Side-chain preferences of a nanobody modelled against a Lutibacter GLPGLI family protein

The target is a GLPGLI family protein from Lutibacter, and the sequence used may represent just one domain of it. The site combines a short helix and its preceding loop, a long helix near the C-terminus, and neighbouring strands and loops. It presents aliphatic and aromatic side chains alongside several lysines and arginines.

Target sequence: MRYLKTLLLISIVLITFISQSTYSQNINGQIVYSAEFNMDNSKSLSMDSDKLLYILSFSSNESIFKKQDVLVNENDKKLGLVTIFAGNGIFYSNVKANERINQKEYYGELFLVDYPLIKWELTQEEKIIGKYSCLKATAVKYFKNRKGITKEREVVAWYTTEIPVNFGPKEYDNLPGLILELQEGNLTFSALKIELNLDSLVINKPIEGKKVSSEEYENIVKKLTQDFMKKHQNN

Starting nanobody, 117 residues: QVQLQESGGGLVQAGGSLRLSCAASGSISDFPVLGWYRQAPGKQRELVAVIYLIKTSYADSVKGRFTISRDNAKNTVYLQMDSLRPEDTAVYYCNAADALHYEDSYWGQGTQVTVSS

A model of the two together, with the target as the first chain:
Amino acid sequence: MRYLKTLLLISIVLITFISQSTYSQNINGQIVYSAEFNMDNSKSLSMDSDKLLYILSFSSNESIFKKQDVLVNENDKKLGLVTIFAGNGIFYSNVKANERINQKEYYGELFLVDYPLIKWELTQEEKIIGKYSCLKATAVKYFKNRKGITKEREVVAWYTTEIPVNFGPKEYDNLPGLILELQEGNLTFSALKIELNLDSLVINKPIEGKKVSSEEYENIVKKLTQDFMKKHQNN
Amino acid sequence: QVQLQESGGGLVQAGGSLRLSCAASGSISDFPVLGWYRQAPGKQRELVAVIYLIKTSYADSVKGRFTISRDNAKNTVYLQMDSLRPEDTAVYYCNAADALHYEDSYWGQGTQVTVSS
């Protein structure tokens, strides 16, 4: 008797997924996010140039995420906390080809970094963002600090199944809906504008740079940072 | 645990200059992100100047007047402030941060700068 109730629930969920999958196969669009850096999780650290715009362009199978100011040379020269921690890199995802690439620069060298699939914990917590009903998901990212100690960073995403694509800011994808708000430590992305059904949408996979895994990239960055700091210690 | 201590603040007339120093109890070469911030009365703390590795950047309000620098051998970050204006009056803080994880960062206690007209 216990397994019969479970089988009925599984059947209902499967029917729902089939219906939703049929409606979602041809979705494309763009979403503009504002990015903000918060020192204490309750207030923005104020600097006029520290609020930047990022664009996610997506189709059913592909997405590209980049800073809007990449198209404006003057803003590329400005260094702020959002730029340091959100970056000027390009994130590309192709669900069908199982590709997740972050093209980014460090110390004058360009890399194509494979990034791993995010393991989300889905919750039932809800809120409204704009006209969209959103659900909360959480993840934990692990990193090693400069002393080699493993640290954790909580990631919180609010996504809407009303736009049933698997994409979001940066490496944050693999939810059953478009991410409208993402908090990664002190960095927050918030949806400003969503446009769907764009006929002129073009998504170009980034191809320039040294191909590395995420782990290889972190080791390279650590090594280059250490060498740079040792070289400048005697100035 | 790193401790930062600012010094060099004080009262100065408009058009004058000050040099702030931020001395660290640990090596500042461990922190690729070094910054000066300020907080005027009733306002939120704002970024004034930042060094990220070899790159520097400044708030628009101070660009051309302020210069951030570091001396790793002396374990010190500096803010040279020239052509001071009354609106530069604030408590100035230094911060040292890891490049990937701001959670590994430290603040100084602050030094008061007062610019009289």

Every structure and every statement about binding here comes from computation, with no experimental measurement behind it. Residues are numbered sequentially along each chain, without an antibody numbering scheme. Each variant is made by swapping residues in the running best, which is initially the starting nanobody.

1. Swapping valine 50 to isoleucine in CDR2 is predicted to enhance affinity for the target relative to the starting nanobody. The valine only grazes target Leu79 and Ile84, whereas the isoleucine rests against Leu79. Binder Tyr52 and Ala99 also gain contact with target Tyr106, although binder Leu100 loses a backbone hydrogen bond to target Arg153. The extra carbon plausibly lets the side chain reach a hydrophobic surface that valine falls short of. Ile50 is carried forward.

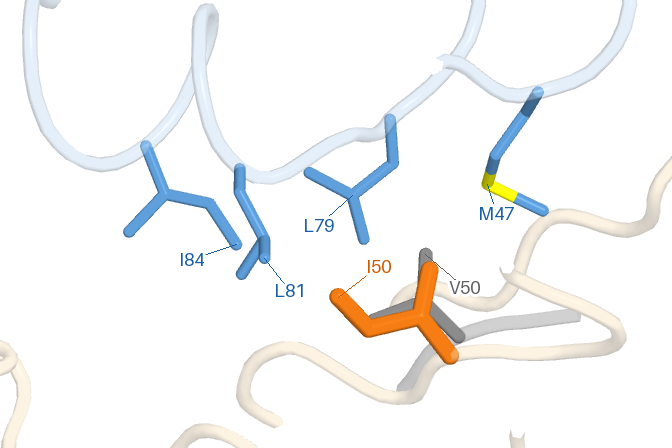
Valine 50 to isoleucine beside target Met47, Leu79, Leu81 and Ile84, with the old side chain in gray, the new one in orange and target residues in blue. Only one of the repeated predictions is pictured each time, with dashes for its possible hydrogen bonds; the discussion ignores those that don't recur across predictions.

2. In silico, swapping lysine 55 to isoleucine and serine 57 to tyrosine, both in CDR2, should lower affinity for the target. Ser57 lies against target Met47 and Leu79 and hydrogen bonds to the Leu79 backbone. The tyrosine gives up these contacts for target Lys77, Lys78 and Leu81, while position 55 stays marginal with either residue. The pose shifts, and CDR1 loses its salt bridge and packing with target Arg146. The bulky ring may be responsible, but the swaps are not separated here. Neither is kept.

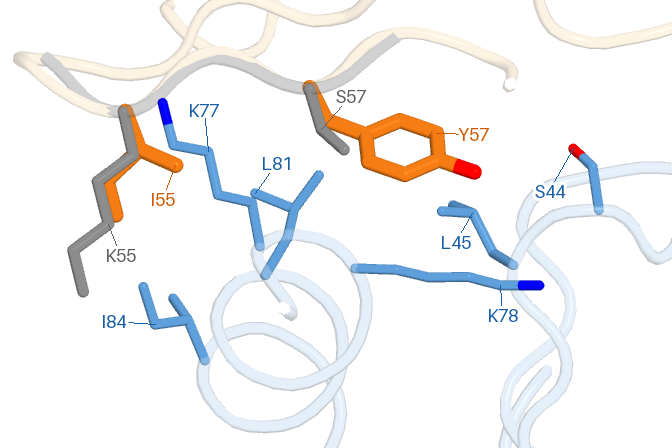
Lysine 55 to isoleucine and serine 57 to tyrosine near target Lys77, Lys78, Leu81 and Ile84, with the old binder overlaid on the new pose.

3. The computed verdict on serine 57 to phenylalanine is greatly reduced binding. The ring merely brushes target Leu79 and has no hydroxyl to offer its backbone. Nearby packing goes too, including binder Leu47 against target Met47 and binder Ile50 against Leu79. Taken with the tyrosine variant, this suggests that the position suits a small hydrogen-bonding residue that lets CDR2 approach closely. Ser57 stays.

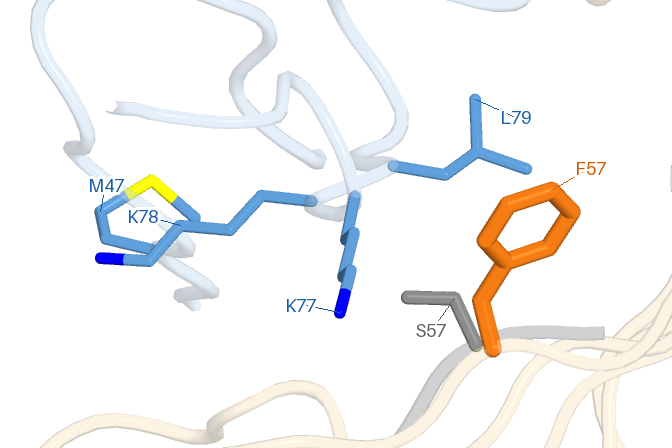
Serine 57 to phenylalanine, shown with target Met47, Lys77, Lys78 and Leu79.

4. The variant combining serine 29 to isoleucine in CDR1 with aspartate 98 to glycine in CDR3 is predicted to perform better than the running best. Ser29 touches target Met229, while Ile29 extends across Gln226, Met229 and Lys230 on the long helix. Asp98 only skims target Phe85 and Arg146, and the glycine retains just the faint Phe85 contact. Broader nonpolar packing and removal of a charge near an aromatic ring could each help, so neither swap can take sole credit. Both are carried forward.

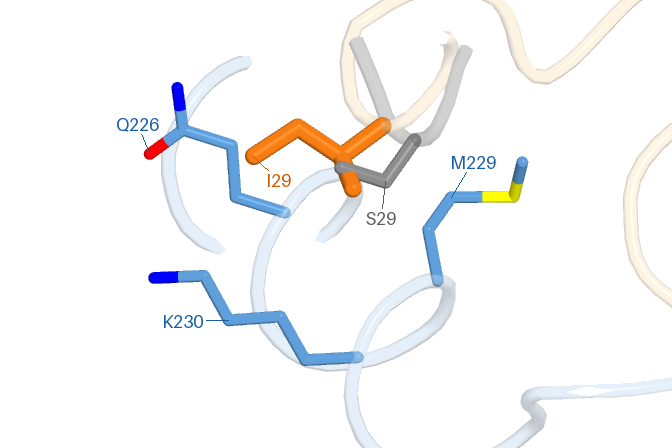
Serine 29 to isoleucine, shown with target Gln226, Met229 and Lys230.

5. Swapping phenylalanine 31 to leucine in CDR1 and alanine 59 to asparagine in CDR2, compared with the running best, is predicted to enhance affinity. Leucine lies against target Arg146, as phenylalanine does, and neither residue at 59 makes a lasting target contact. Elsewhere, binder Tyr106 gains contact with Arg146 and binder Leu100 with target Lys222, while binder Asp30 loses a hydrogen bond to target Gln226. The smaller leucine may let neighbouring residues settle around the arginine. Both swaps enter the running best.

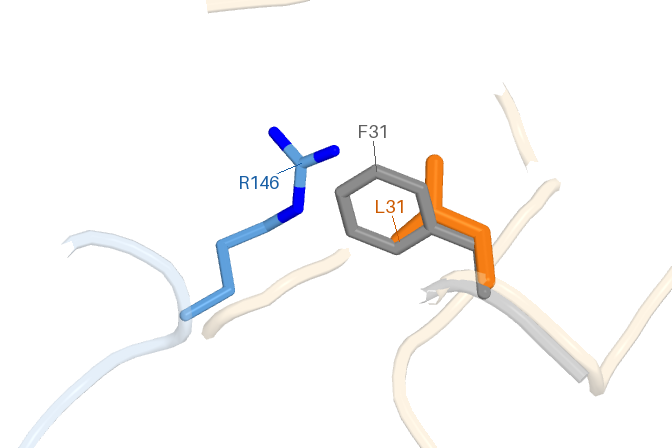
Phenylalanine 31 to leucine, shown with target Arg146.

6. In silico, returning asparagine 59 to alanine should leave affinity about the same. Neither side chain engages the target consistently. Because this variant keeps Leu31 without Asn59, it points to the leucine as the source of the preceding gain. The running best is unchanged and retains Asn59.

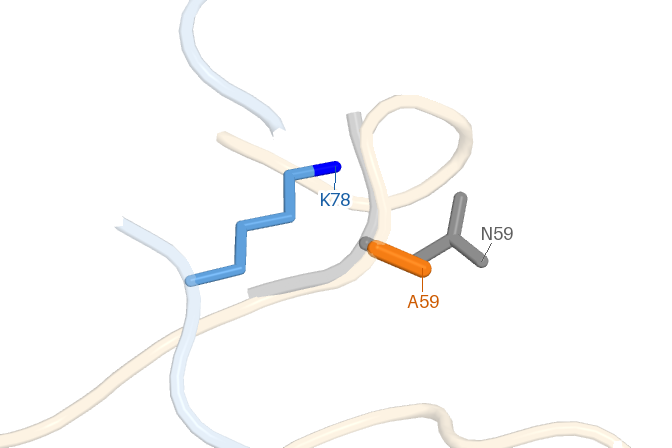
Asparagine 59 to alanine, shown with target Lys78.

7. The computed verdict on glutamate 103 to arginine with aspartate 104 to serine, both in CDR3, is sharply reduced binding. In the running best, Glu103 lies against target Phe143 and forms a salt bridge with Arg153. Asp104 contacts target Asn145 and Arg146 and hydrogen bonds to the Arg146 backbone. The variant yields no reliable pose, so its contacts cannot be described. Removing both acids and adding a positive charge probably mismatches this arginine-bearing surface. The swaps are discarded.

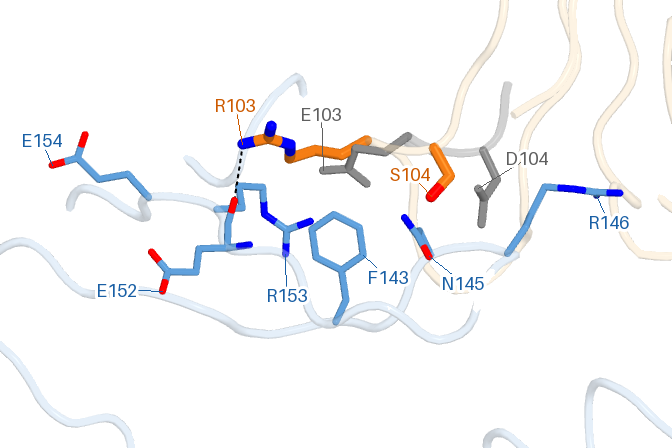
Glutamate 103 to arginine and aspartate 104 to serine, shown with target residues including Phe143, Asn145, Arg146 and Arg153.

8. The variant with valine 33 to isoleucine in CDR1 and glutamate 103 to proline is predicted to perform far worse than the running best. Ile33 keeps the valine's contact with target Ile84 and adds Phe85. Pro103 still meets target Phe143 but cannot form the Arg153 salt bridge, and binder Tyr52 and Leu53 lose contact with target Tyr106 and Phe228, respectively. The missing charge and proline's constrained backbone are plausible causes, though crowding by Ile33 cannot be excluded. Neither swap is retained.

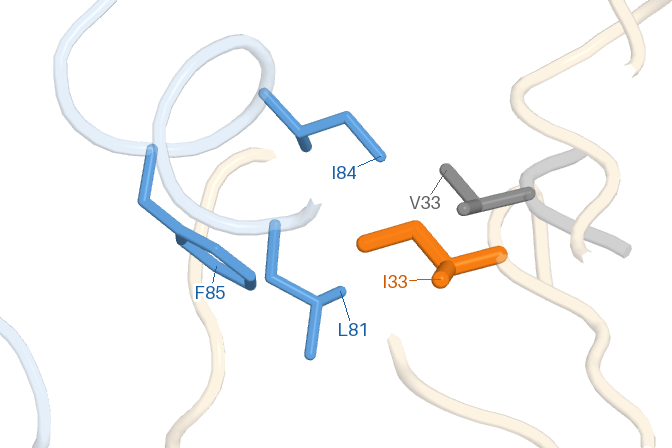
Valine 33 to isoleucine, shown with target Leu81, Ile84 and Phe85.

9. Swapping isoleucine 50 to methionine, compared with the running best, is predicted to roughly preserve affinity. The methionine exchanges contact with target Leu79 for Gly80 and Leu81. This patch appears to accept either hydrophobic side chain, since both reach further than the original valine. With no clear advantage to the swap, Ile50 remains.

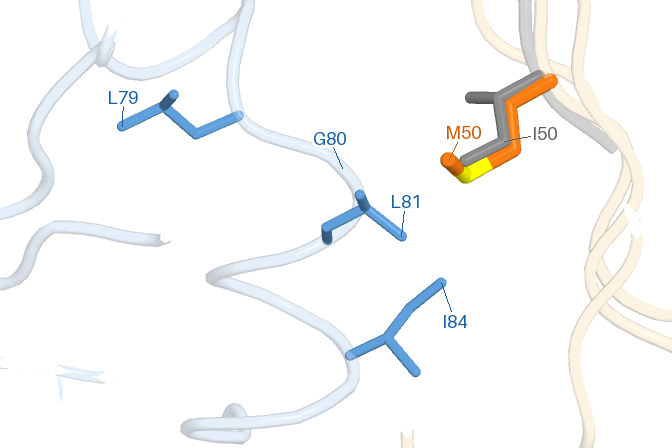
Isoleucine 50 to methionine, shown with target Leu79, Gly80, Leu81 and Ile84.

10. In silico, leucine 31 to histidine together with asparagine 59 to aspartate should lower affinity substantially. The histidine fails to maintain leucine's contact with target Arg146, and position 59 again has no stable partner. Binder Leu53, Ala99 and Leu100 also lose target contacts, although other CDR1 residues gain some. A polar ring may suit the arginine's aliphatic stem poorly, but the new charge at 59 could contribute. Both swaps are dropped.

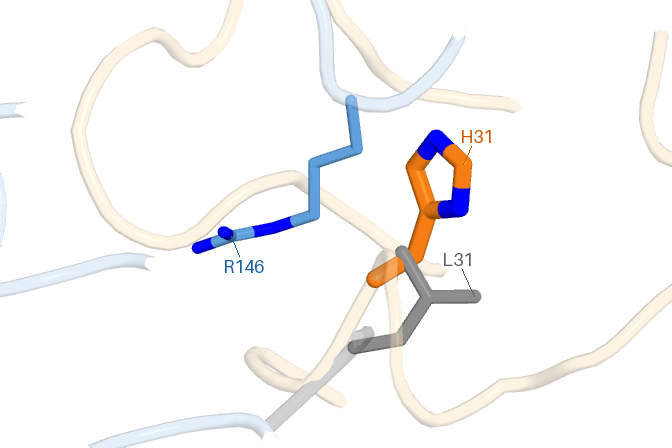
Leucine 31 to histidine, shown with target Arg146.

11. The computed verdict on aspartate 104 to glycine is much weaker binding. The contacts with target Asn145 and Arg146 disappear, including the hydrogen bond to the Arg146 backbone. More distant packing also suffers, as binder Tyr52 and Leu53 both leave target Tyr106. This single swap shows that the position matters in the model, probably because the aspartate anchors CDR3 to the target loop and glycine leaves it freer to move. Asp104 is kept.

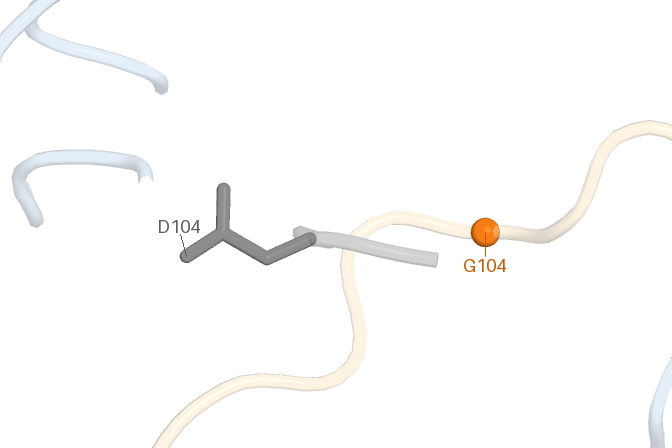
Aspartate 104 to glycine, with the old binder overlaid on the new pose and no target residue near enough to draw.

12. The variant pairing valine 33 to threonine with asparagine 59 to aspartate is predicted to perform worse than the running best. Valine sits against target Ile84, whereas threonine only brushes Leu81 and Ile84. Asp59 finds no consistent partner, and binder Tyr102 loses contact with target Met39. Threonine resembles valine in shape, so its hydroxyl may be unwelcome on this hydrophobic helix, although Asp59 is never tested alone. The running best stands.

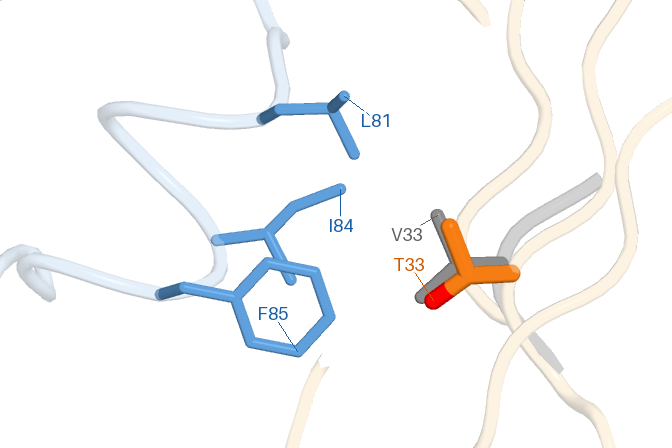
Valine 33 to threonine, shown with target Leu81, Ile84 and Phe85.

13. Swapping isoleucine 29 to threonine and proline 32 to leucine in CDR1, compared with the running best, is predicted to reduce affinity severely. Thr29 loses the isoleucine's hold on target Met229 and Lys230, while Leu32 meets target Thr225 just as proline does. Framework Asn72 of the binder also loses its hydrogen bond to the Met229 backbone and its contact with target Gln233. Less nonpolar surface at 29 and a less rigid loop could both loosen the grip on the long helix. Neither swap is adopted.

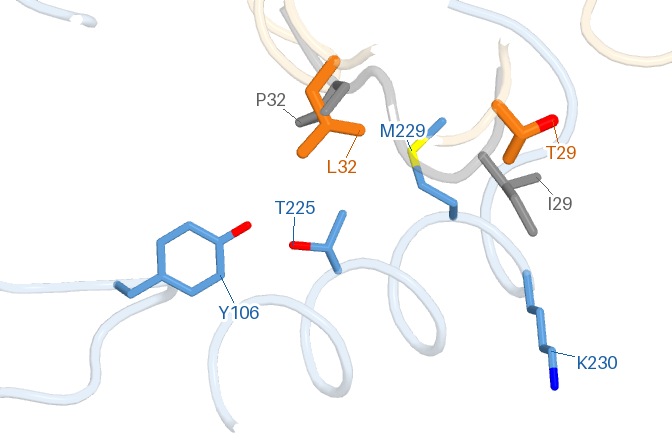
Isoleucine 29 to threonine and proline 32 to leucine, shown with target Tyr106, Thr225, Met229 and Lys230.

14. In silico, leucine 31 to isoleucine should lower affinity markedly. Isoleucine makes only glancing contact with target Arg146. Binder Asp30 loses its salt bridge to that arginine, although Asp104 gains one, and binder Ile50 parts from target Leu79. Since these isomers are similarly hydrophobic, shape is the likely explanation: branching next to the backbone may alter the loop or shorten the side chain's reach. Leu31 stays.

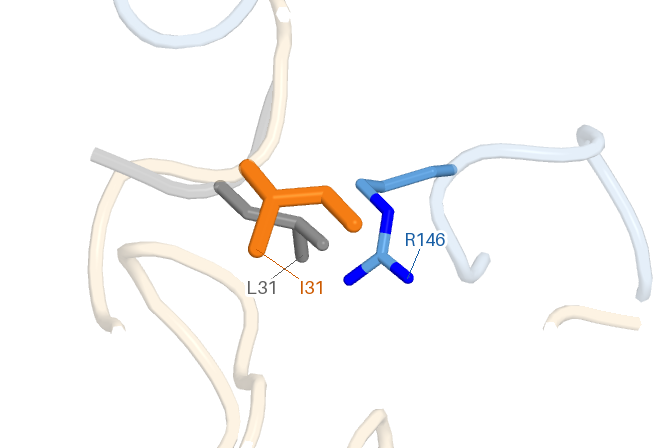
Leucine 31 to isoleucine, shown with target Arg146.

15. The computed verdict on valine 33 to glutamate with binder tyrosine 106 to phenylalanine, in CDR3, is reduced binding. Glu33 still contacts target Ile84 but brings a charge to a nonpolar surface. Phe106 remains against target Arg146 without the tyrosine's hydrogen bond. Hydrogen bonds from binder Ser57 to the target Leu79 backbone and from binder His101 to target Arg153 are also lost. Either swap could account for the decline, and both are set aside.

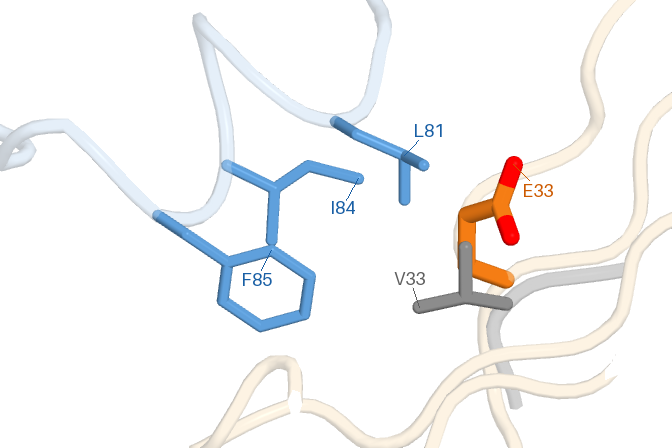
Valine 33 to glutamate, shown with target Leu81, Ile84 and Phe85.

16. The tyrosine 102 to phenylalanine variant, in CDR3, is predicted to perform worse than the running best. The ring stays among target Phe37, Met39 and Phe85 but no longer reaches Leu81. Binder Tyr52 and Leu100 also lose contact with target Tyr106 and Lys222, respectively. The hydroxyl may help seat the ring, though it has no identified hydrogen bond in the running best and the contacts only partly explain the result. Tyr102 is retained.

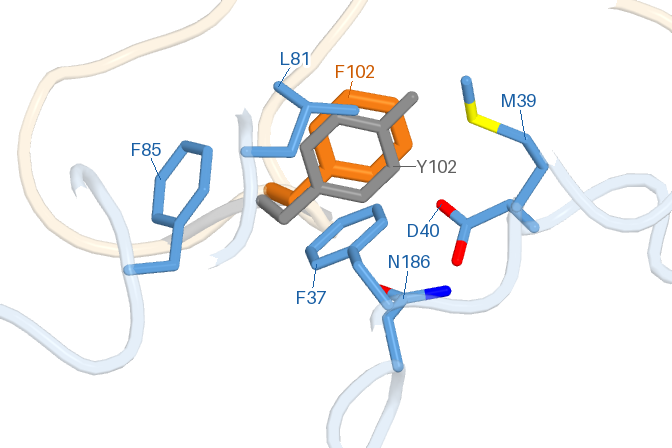
Tyrosine 102 to phenylalanine, shown with target Phe37, Met39, Asp40, Leu81, Phe85 and Asn186.

The best design overall is variant 5, which carries Ile29, Leu31, Ile50, Asn59 and Gly98. It is predicted to bind far better than the starting nanobody, and its interface is modelled with confidence.

Final sequence: QVQLQESGGGLVQAGGSLRLSCAASGSIIDLPVLGWYRQAPGKQRELVAIIYLIKTSYNDSVKGRFTISRDNAKNTVYLQMDSLRPEDTAVYYCNAAGALHYEDSYWGQGTQVTVSS

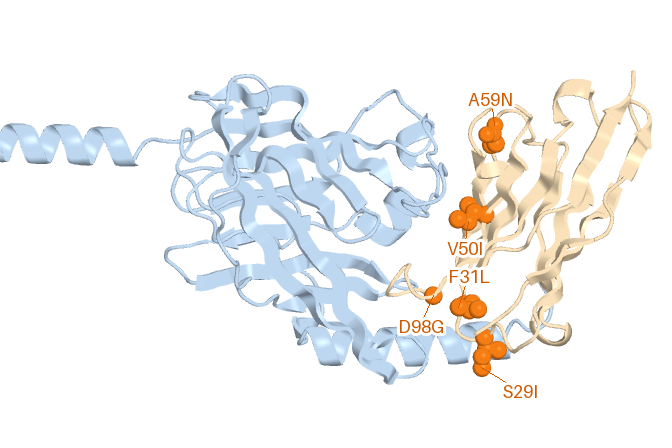
The final complex, with the target in pale blue, the binder in pale orange and side chains that differ from the start as orange spheres.

The predictions favor a binder that combines fitted hydrophobic packing with polar anchors. Around target Leu79 and Ile84, they favor isoleucine or methionine at binder position 50 and a small hydrogen-bonding serine at 57. Valine at 33 and isoleucine at 29, the latter facing target Met229 and Lys230, belong to the preferred combination, though both are varied only alongside other swaps. Tyrosine is preferred to phenylalanine at 102, within the cluster of target Phe37, Met39, Leu81 and Phe85.

Around target Arg146, the models favor leucine at binder position 31 and aspartate at 104, accompanied by binder Asp30 and Tyr106. Binder Glu103 pairs with target Arg153, and both variants that remove it fare much worse, albeit with a second swap. Position 59 accepts alanine or asparagine. The predictions argue against aromatic bulk at 57, isoleucine at 31 and loss of the CDR3 acids, and more tentatively against polar residues at 29, 31 and 33.